# Reshaping a nanobody against a MoaD/ThiS family protein

Our target is a MoaD/ThiS family protein from a Gammaproteobacteria bacterium.

Target sequence: MQVAVTGLLCTAVNGAASINIEADTIRELLRKLVERYPKFEPLLDAGVAVVINGEIFRDNWSEPIPAGAEVVLMPRIQGG

Starting nanobody, numbered sequentially along the chain: QVQLQESGGGLVQPGGSLRLSCAASGSDFDDYNMGWYRQDPGKGRELVALIFSSGRQAYAGSVKGRFTISRDNAKNTVYLEMSSLKPEDTAVYYCNAADFDYPDHDLSFWGQGTQVTVSS

The predicted pose of the binder on its target:
């Protein structure tokens, strides 16, 4: 599936606007991202949100990713 | 730097509708990802809706299908159209502008908030 990468997260993937990766859950997606792009690990530690088909997920990493889903990664913004 | 001013909050009955506005002043509005957050007293801010600089929209599951975010770059304004409002939507709503170029997120900006109360 195509995963869009936004903002600062693009630096971990050499400036790519999207990457192609397969995963059945958010947890598997983030694990595979770190394996392929080790620079992603500190960005995950700072916090990320995952958007699946226009729905925002911040904490539920066991959430399934439907086949053909539109997925966007973004930095997680805390309230200040 | 960006300064944000929310408006449009108020008291509304369950099932009702409101439109929130967020007027931005400062530079480069088109480059920011814009969002709406909400907060109950004593709790952290919950992300409700985002609109990316590309125009892509995203919603929390609790509001998807009822709320619509939009932006008007000519007016430096972001809107949240809220429909089918429920008592659990009661909160202070904050507008946010974020530049994701820095890892520590210190370059995000917030408005002062507007109160939305859904009660009969």
């Amino acid at each position: 599936m195509q995963v869009a990468v936004t903002g600062l997260l693009c630096t971990a993937v050499n400036g790519a606007a999207s990457i192609n990766i397969e995963a059945d859950t958010i947890r598997e997606l983030l694990r595979k991202l770190v394996e392929r792009y080790p620079k992603f690990e500190p960005l995950l530690d700072a916090g990320v949100a995952v958007v699946i088909n226009g729905e925002i997920f911040r904490d539920n990493w066991s959430e399934p990713i439907p086949a053909g889903a539109e997925v966007v990664l973004m930095p997680r913004i805390q309230g200040g | 730097q960006v300064q944000l001013q929310e408006s449009g909050g108020g008291l509304v009955q369950p099932g009702g509708s409101l439109r929130l506005s967020c007027a931005a002043s400062g530079s480069d509005f088109d480059d920011y990802n814009m969002g709406w957050y909400r907060q109950d007293p004593g709790k952290g801010r919950e992300l409700v809706a985002l609109i990316f600089s590309s125009g892509r929209q995203a919603y929390a599951g609790s509001v998807k299908g009822r709320f619509t975010i939009s932006r008007d770059n000519a007016k430096n304004t972001v809107y949240l159209e809220m429909s089918s409002l429920k008592p659990e939507d009661t909160a202070v709503y904050y507008c946010n502008a974020a530049d994701f170029d820095y890892p520590d997120h210190d370059l995000s900006f917030w408005g002062q908030g507007t109160q939305v109360t859904v009660s009969s």

All the structures and binding effects we discuss come from a prediction model, not from laboratory experiments.

## Y59T+F100H+H105L

We begin with Y59T+F100H+H105L. The binder's Y59 makes backbone hydrogen bonds with target G54 and I56, F100 rests against target G7, P75 and I77, and H105 has no steady partner.

The mutant ranks about level with the start, which remains the running best. T59 keeps the backbone bonds, which need no particular side chain. H100 moves to target T6 and hydrogen-bonds to the G7 backbone, while L105 reaches target L8. Gains and losses may cancel.

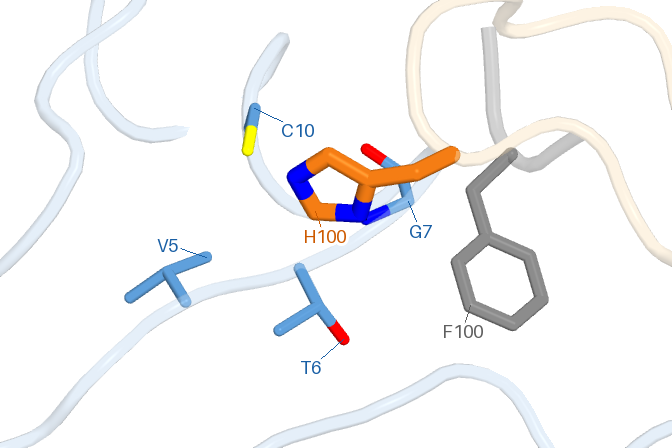
F100H beside target T6 and G7, with the old side chain gray, the new one orange and target residues blue. Each close-up shows one of several predicted models, with close polar atoms joined by dashes; the text follows the consensus of the predictions, so the two can differ.

## F100V

Now F100V alone replaces the CDR3 ring that lies on target G7, P75 and I77.

Predicted affinity is essentially unchanged, and we keep F100. Valine only grazes target G7, so the ring appears dispensable at this stage.

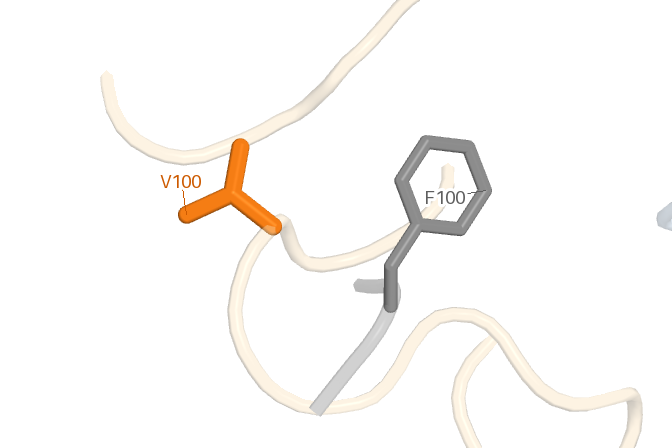
A close-up of F100V.

## F52R+R56G+Y102L

In the binder's CDR2, F52 leans on target V72 and R56 forms a salt bridge with target E70. In CDR3, Y102 brushes target L8. We try F52R+R56G+Y102L.

This ranks far worse, and the model cannot place the binder reliably. A charge beside nonpolar V72 and a lost salt bridge are both suspects.

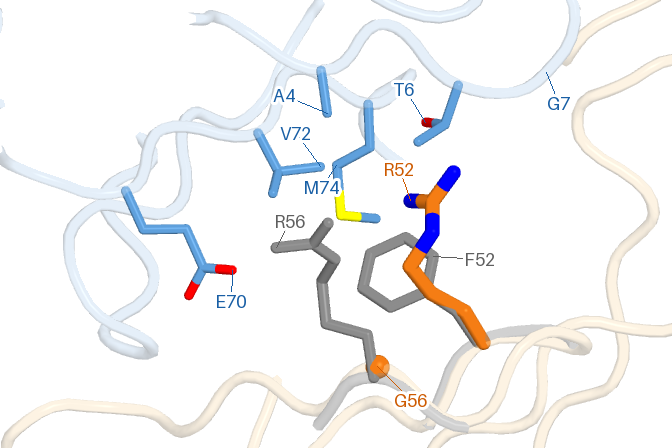
F52R and R56G near target E70, V72 and M74.

## L50F+F52D+A58N

L50F+F52D+A58N alters three nonpolar CDR2 residues. L50 meets target M74, F52 meets V72, and little A58 nestles against V51, G54 and I56.

The modelled interaction gets much weaker, with no dependable pose. Crowding at binder positions 50 and 58, or burying an aspartate, could be responsible.

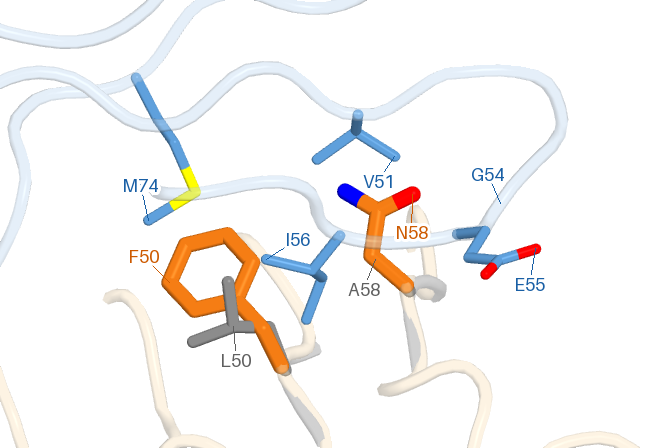
A58N and L50F near target V51, I56 and M74.

## L50V+F52L+D101F

With L50V+F52L+D101F, we shrink the binder residues touching target M74 and V72 and replace D101, which has no lasting contact.

Predicted affinity decreases, and the binding geometry is uncertain. All the new side chains are hydrophobic, which suggests that shape matters here too.

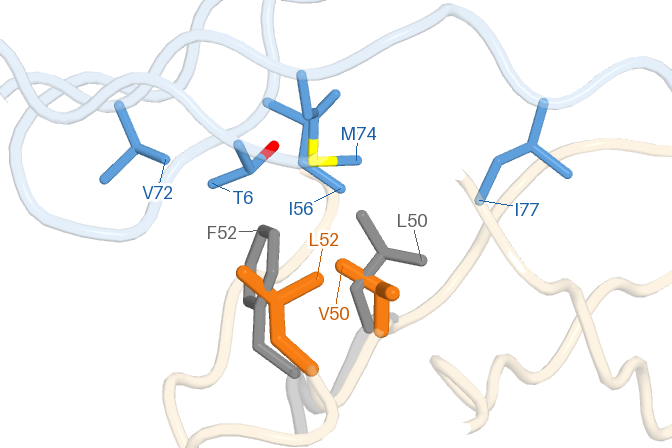
L50V and F52L near target V72 and M74.

## R56W+D101N+P103G

Next comes R56W+D101N+P103G. The binder's R56 pairs with target E70, D101 has no regular partner, and P103 sits against target L8.

It ranks worse, without a trustworthy pose, so the start is still our running best. Glycine may loosen CDR3, or tryptophan may fit poorly; we cannot separate these effects.

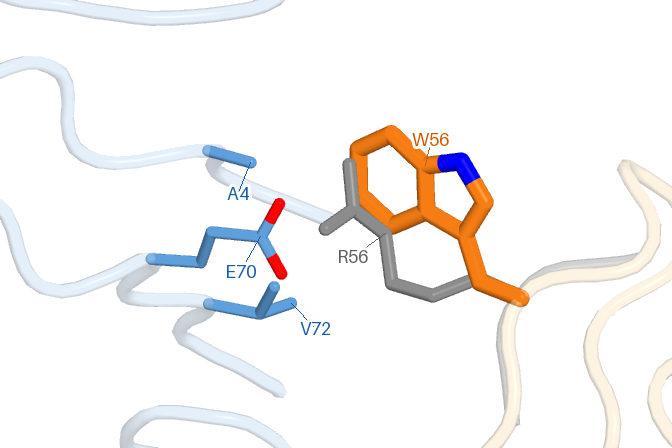
R56W near target E70 and V72.

## Y102S

Y102S trims a CDR3 tyrosine that only skims target L8.

Predicted affinity increases, and this mutant becomes the running best. S102 makes no steady contact with the target, so the contacts leave the gain unexplained.

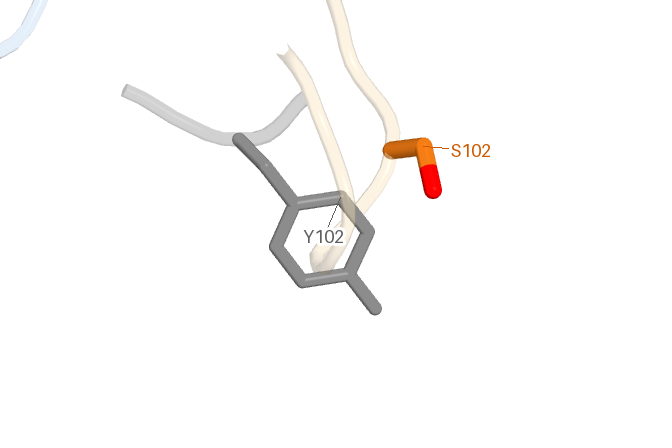
A close-up of Y102S.

## F52Y

Carrying S102 forward, we make F52Y, adding a hydroxyl to the binder ring that touches target V72.

The mutant ranks far worse, and no convincing pose emerges. This time a single replacement is responsible. Perhaps the site has neither room nor a hydrogen-bond partner for the hydroxyl.

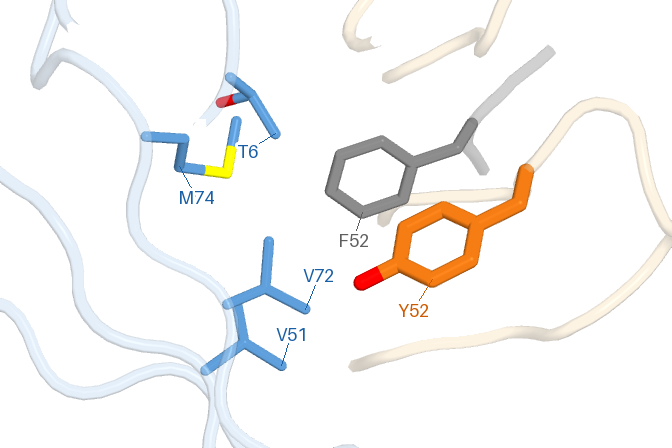
F52Y near target V51, V72 and M74.

## F52P+A58Q+F100H

In the running best, F52 contacts target V72, A58 contacts V51 and I56, and F100 contacts P75 and I77. F52P+A58Q+F100H replaces all three.

We see a large decrease in predicted affinity and an unresolved pose. H100 was tolerated in an earlier combination, so suspicion falls more on the lost ring at 52 and the bulkier residue at 58.

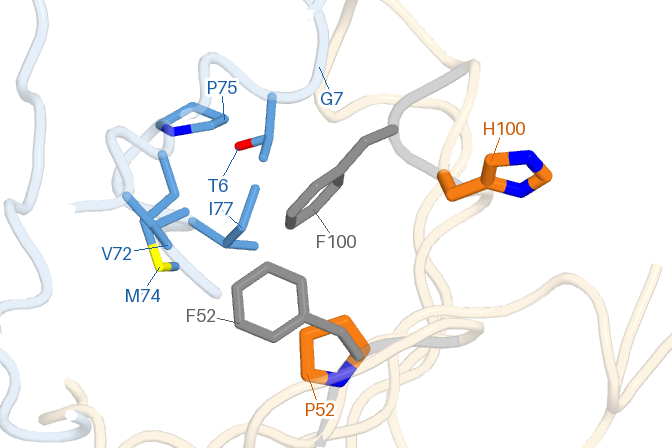
F100H and F52P near target V72, P75 and I77.

## L50S+F52Y+R56Y

Consider L50S+F52Y+R56Y. The binder's L50 lies against target M74 and F52 against V72, while R56 touches V72 and makes its salt bridge with E70.

The modelled interaction is far weaker, and the binder's placement is unreliable. F52Y alone did similar damage, so we learn little about its companions.

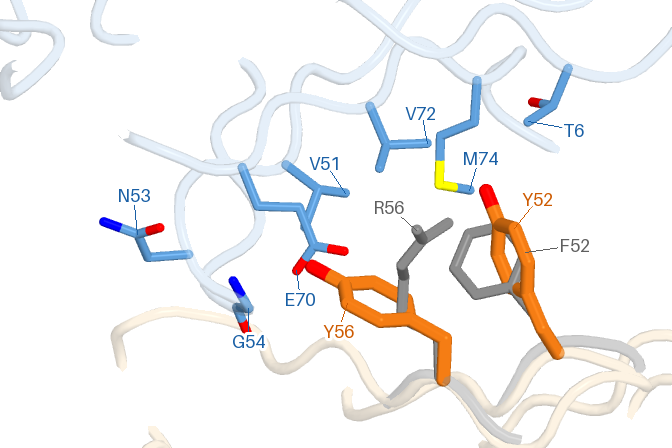
F52Y and R56Y near target E70, V72 and M74.

## D31H+R56M+Q57P

D31H+R56M+Q57P changes the binder arginine that contacts target E70 and V72, along with D31, which has no steady contact, and Q57, which grazes target G54.

This ranks better and takes over as the running best. M56 lies against V72, H31 still has no partner, and P57 just skims G54. Evidently the salt bridge is not essential. Methionine may suit the nonpolar patch, and proline may stiffen CDR2, but neither is tested alone.

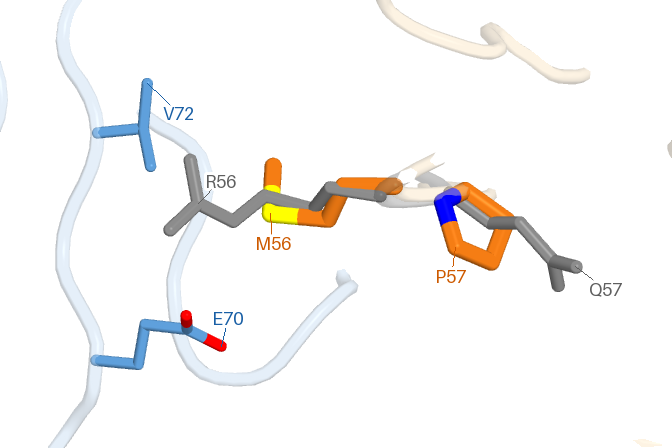
R56M and Q57P with target E70 and V72.

## S102Y+D104N+S108T

On that background, S102Y+D104N+S108T restores the original tyrosine and changes two more CDR3 residues. S102 lightly touches target L8, D104 has no stable contact, and S108 brushes target I77 and Q78.

Predicted affinity increases greatly, giving us a new running best. T108 packs against I77, N104 grazes Q78, and Y102 has no steady partner. The binder's unchanged P103 gains contacts with target L8 and P75, plus a backbone hydrogen bond with Q78.

Threonine's extra methyl group plausibly suits I77, and the whole loop may sit better, though the credit belongs to the set. Notice that the earlier gain from serine at 102 does not make it a requirement.

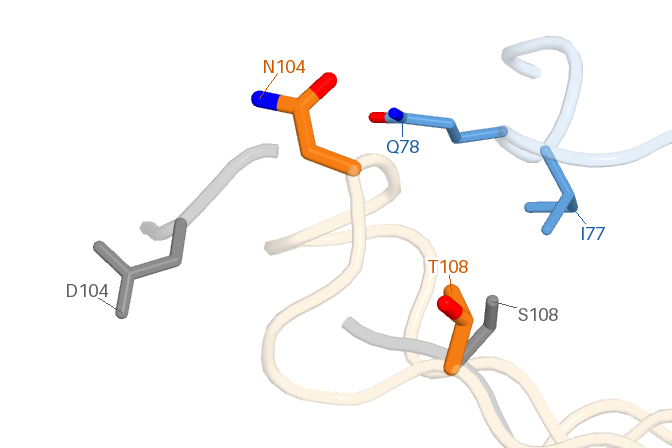
S108T and D104N with target I77 and Q78.

## P103A

P103A replaces the binder proline that now touches target L8 and P75 and bonds to the Q78 backbone.

The modelled interaction gets weaker, so proline stays. Alanine keeps only a glancing touch on L8, and the binder's W110 loses target G80. Proline probably supplies both a packing surface and a favorable loop shape.

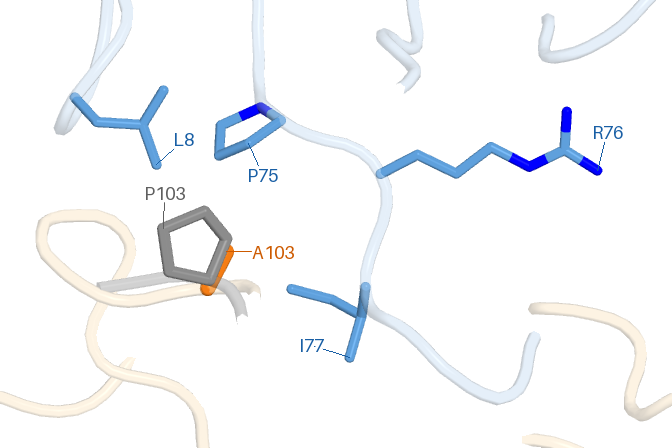
P103A near target L8, P75 and I77.

## F52I

F52I puts a branched aliphatic side chain in place of the binder ring on target V72.

It ranks far worse. I52 contacts target M74 instead, and the interface shifts. The binder's L50 gains target I56 and I77, and K64 gains G54. But Y37 loses target G80, A58 loses G54, and F100 loses a backbone bond with L8. The flat ring seems to help position the whole binder.

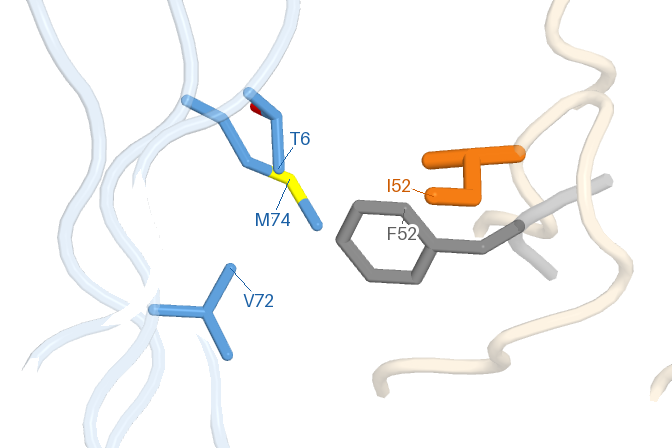
F52I near target V72 and M74.

## F52Y

We revisit F52Y in the current running best, where the binder's F52 still rests on target V72.

Again predicted affinity decreases sharply, with no reliable pose. The replacements adopted since do not appear to make the hydroxyl any more welcome.

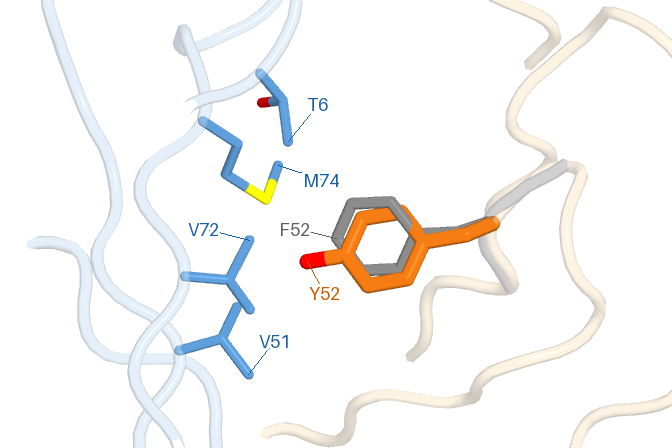
F52Y near target T6, V72 and M74.

## L50V+P57N+P103F

For L50V+P57N+P103F, recall that the binder's L50 touches target M74, P57 skims G54, and P103 engages L8, P75 and Q78.

The modelled interaction gets far weaker. V50 only grazes target I56 and M74, N57 still brushes G54, and F103 has no steady contact. Elsewhere, the binder's Y37, L47 and F100 lose target G80, R58 and M74, respectively. Shortening the leucine and disturbing CDR3 probably both cost packing.

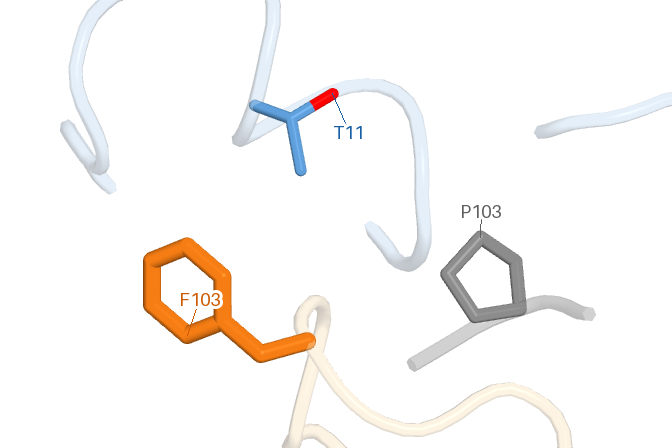
P103F with target T11.

## What this target wants

The overall best carries D31H+R56M+Q57P+D104N+S108T, with tyrosine back at 102. It ranks far better than the start, and its predicted interface is confident.

Final sequence: QVQLQESGGGLVQPGGSLRLSCAASGSDFDHYNMGWYRQDPGKGRELVALIFSSGMPAYAGSVKGRFTISRDNAKNTVYLEMSSLKPEDTAVYYCNAADFDYPNHDLTFWGQGTQVTVSS

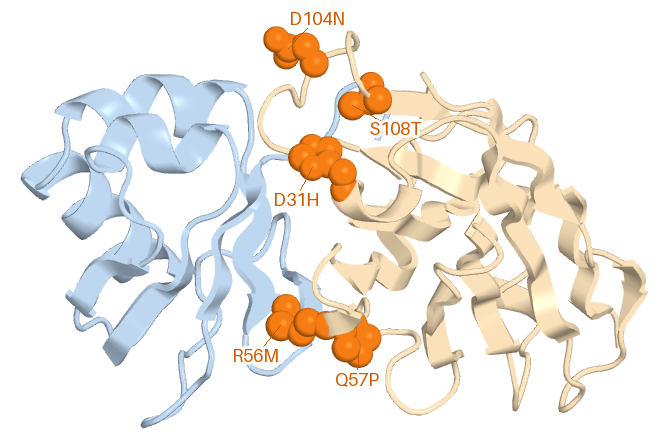
The final complex, with the target pale blue, the binder pale orange and side chains that differ from the start as orange spheres.

The predictions favor a closely fitted, mostly nonpolar CDR2. Phenylalanine at binder position 52, against target V72, is the clearest preference. Methionine fits beside it at 56, without a salt bridge. Leucine at 50 covers target M74, and a small alanine at 58 fits against V51, G54 and I56, although these positions are only varied in combinations. Position 59 contributes backbone hydrogen bonds and appears less choosy about its side chain.

In CDR3, the predictions favor proline at 103, against target L8 and P75. A98, F100 and T108 offer nonpolar surfaces to target I77, though F100 proves replaceable in the starting design. From the framework, L47 meets target I56 and R58, K64 bonds to the N53 backbone, and Y37 and W110 cover the target's terminal glycines.

What the predictions advise against is replacing binder F52, even with tyrosine, or giving up P103. More tentatively, they also disfavor resizing L50 or putting a larger polar residue at 58.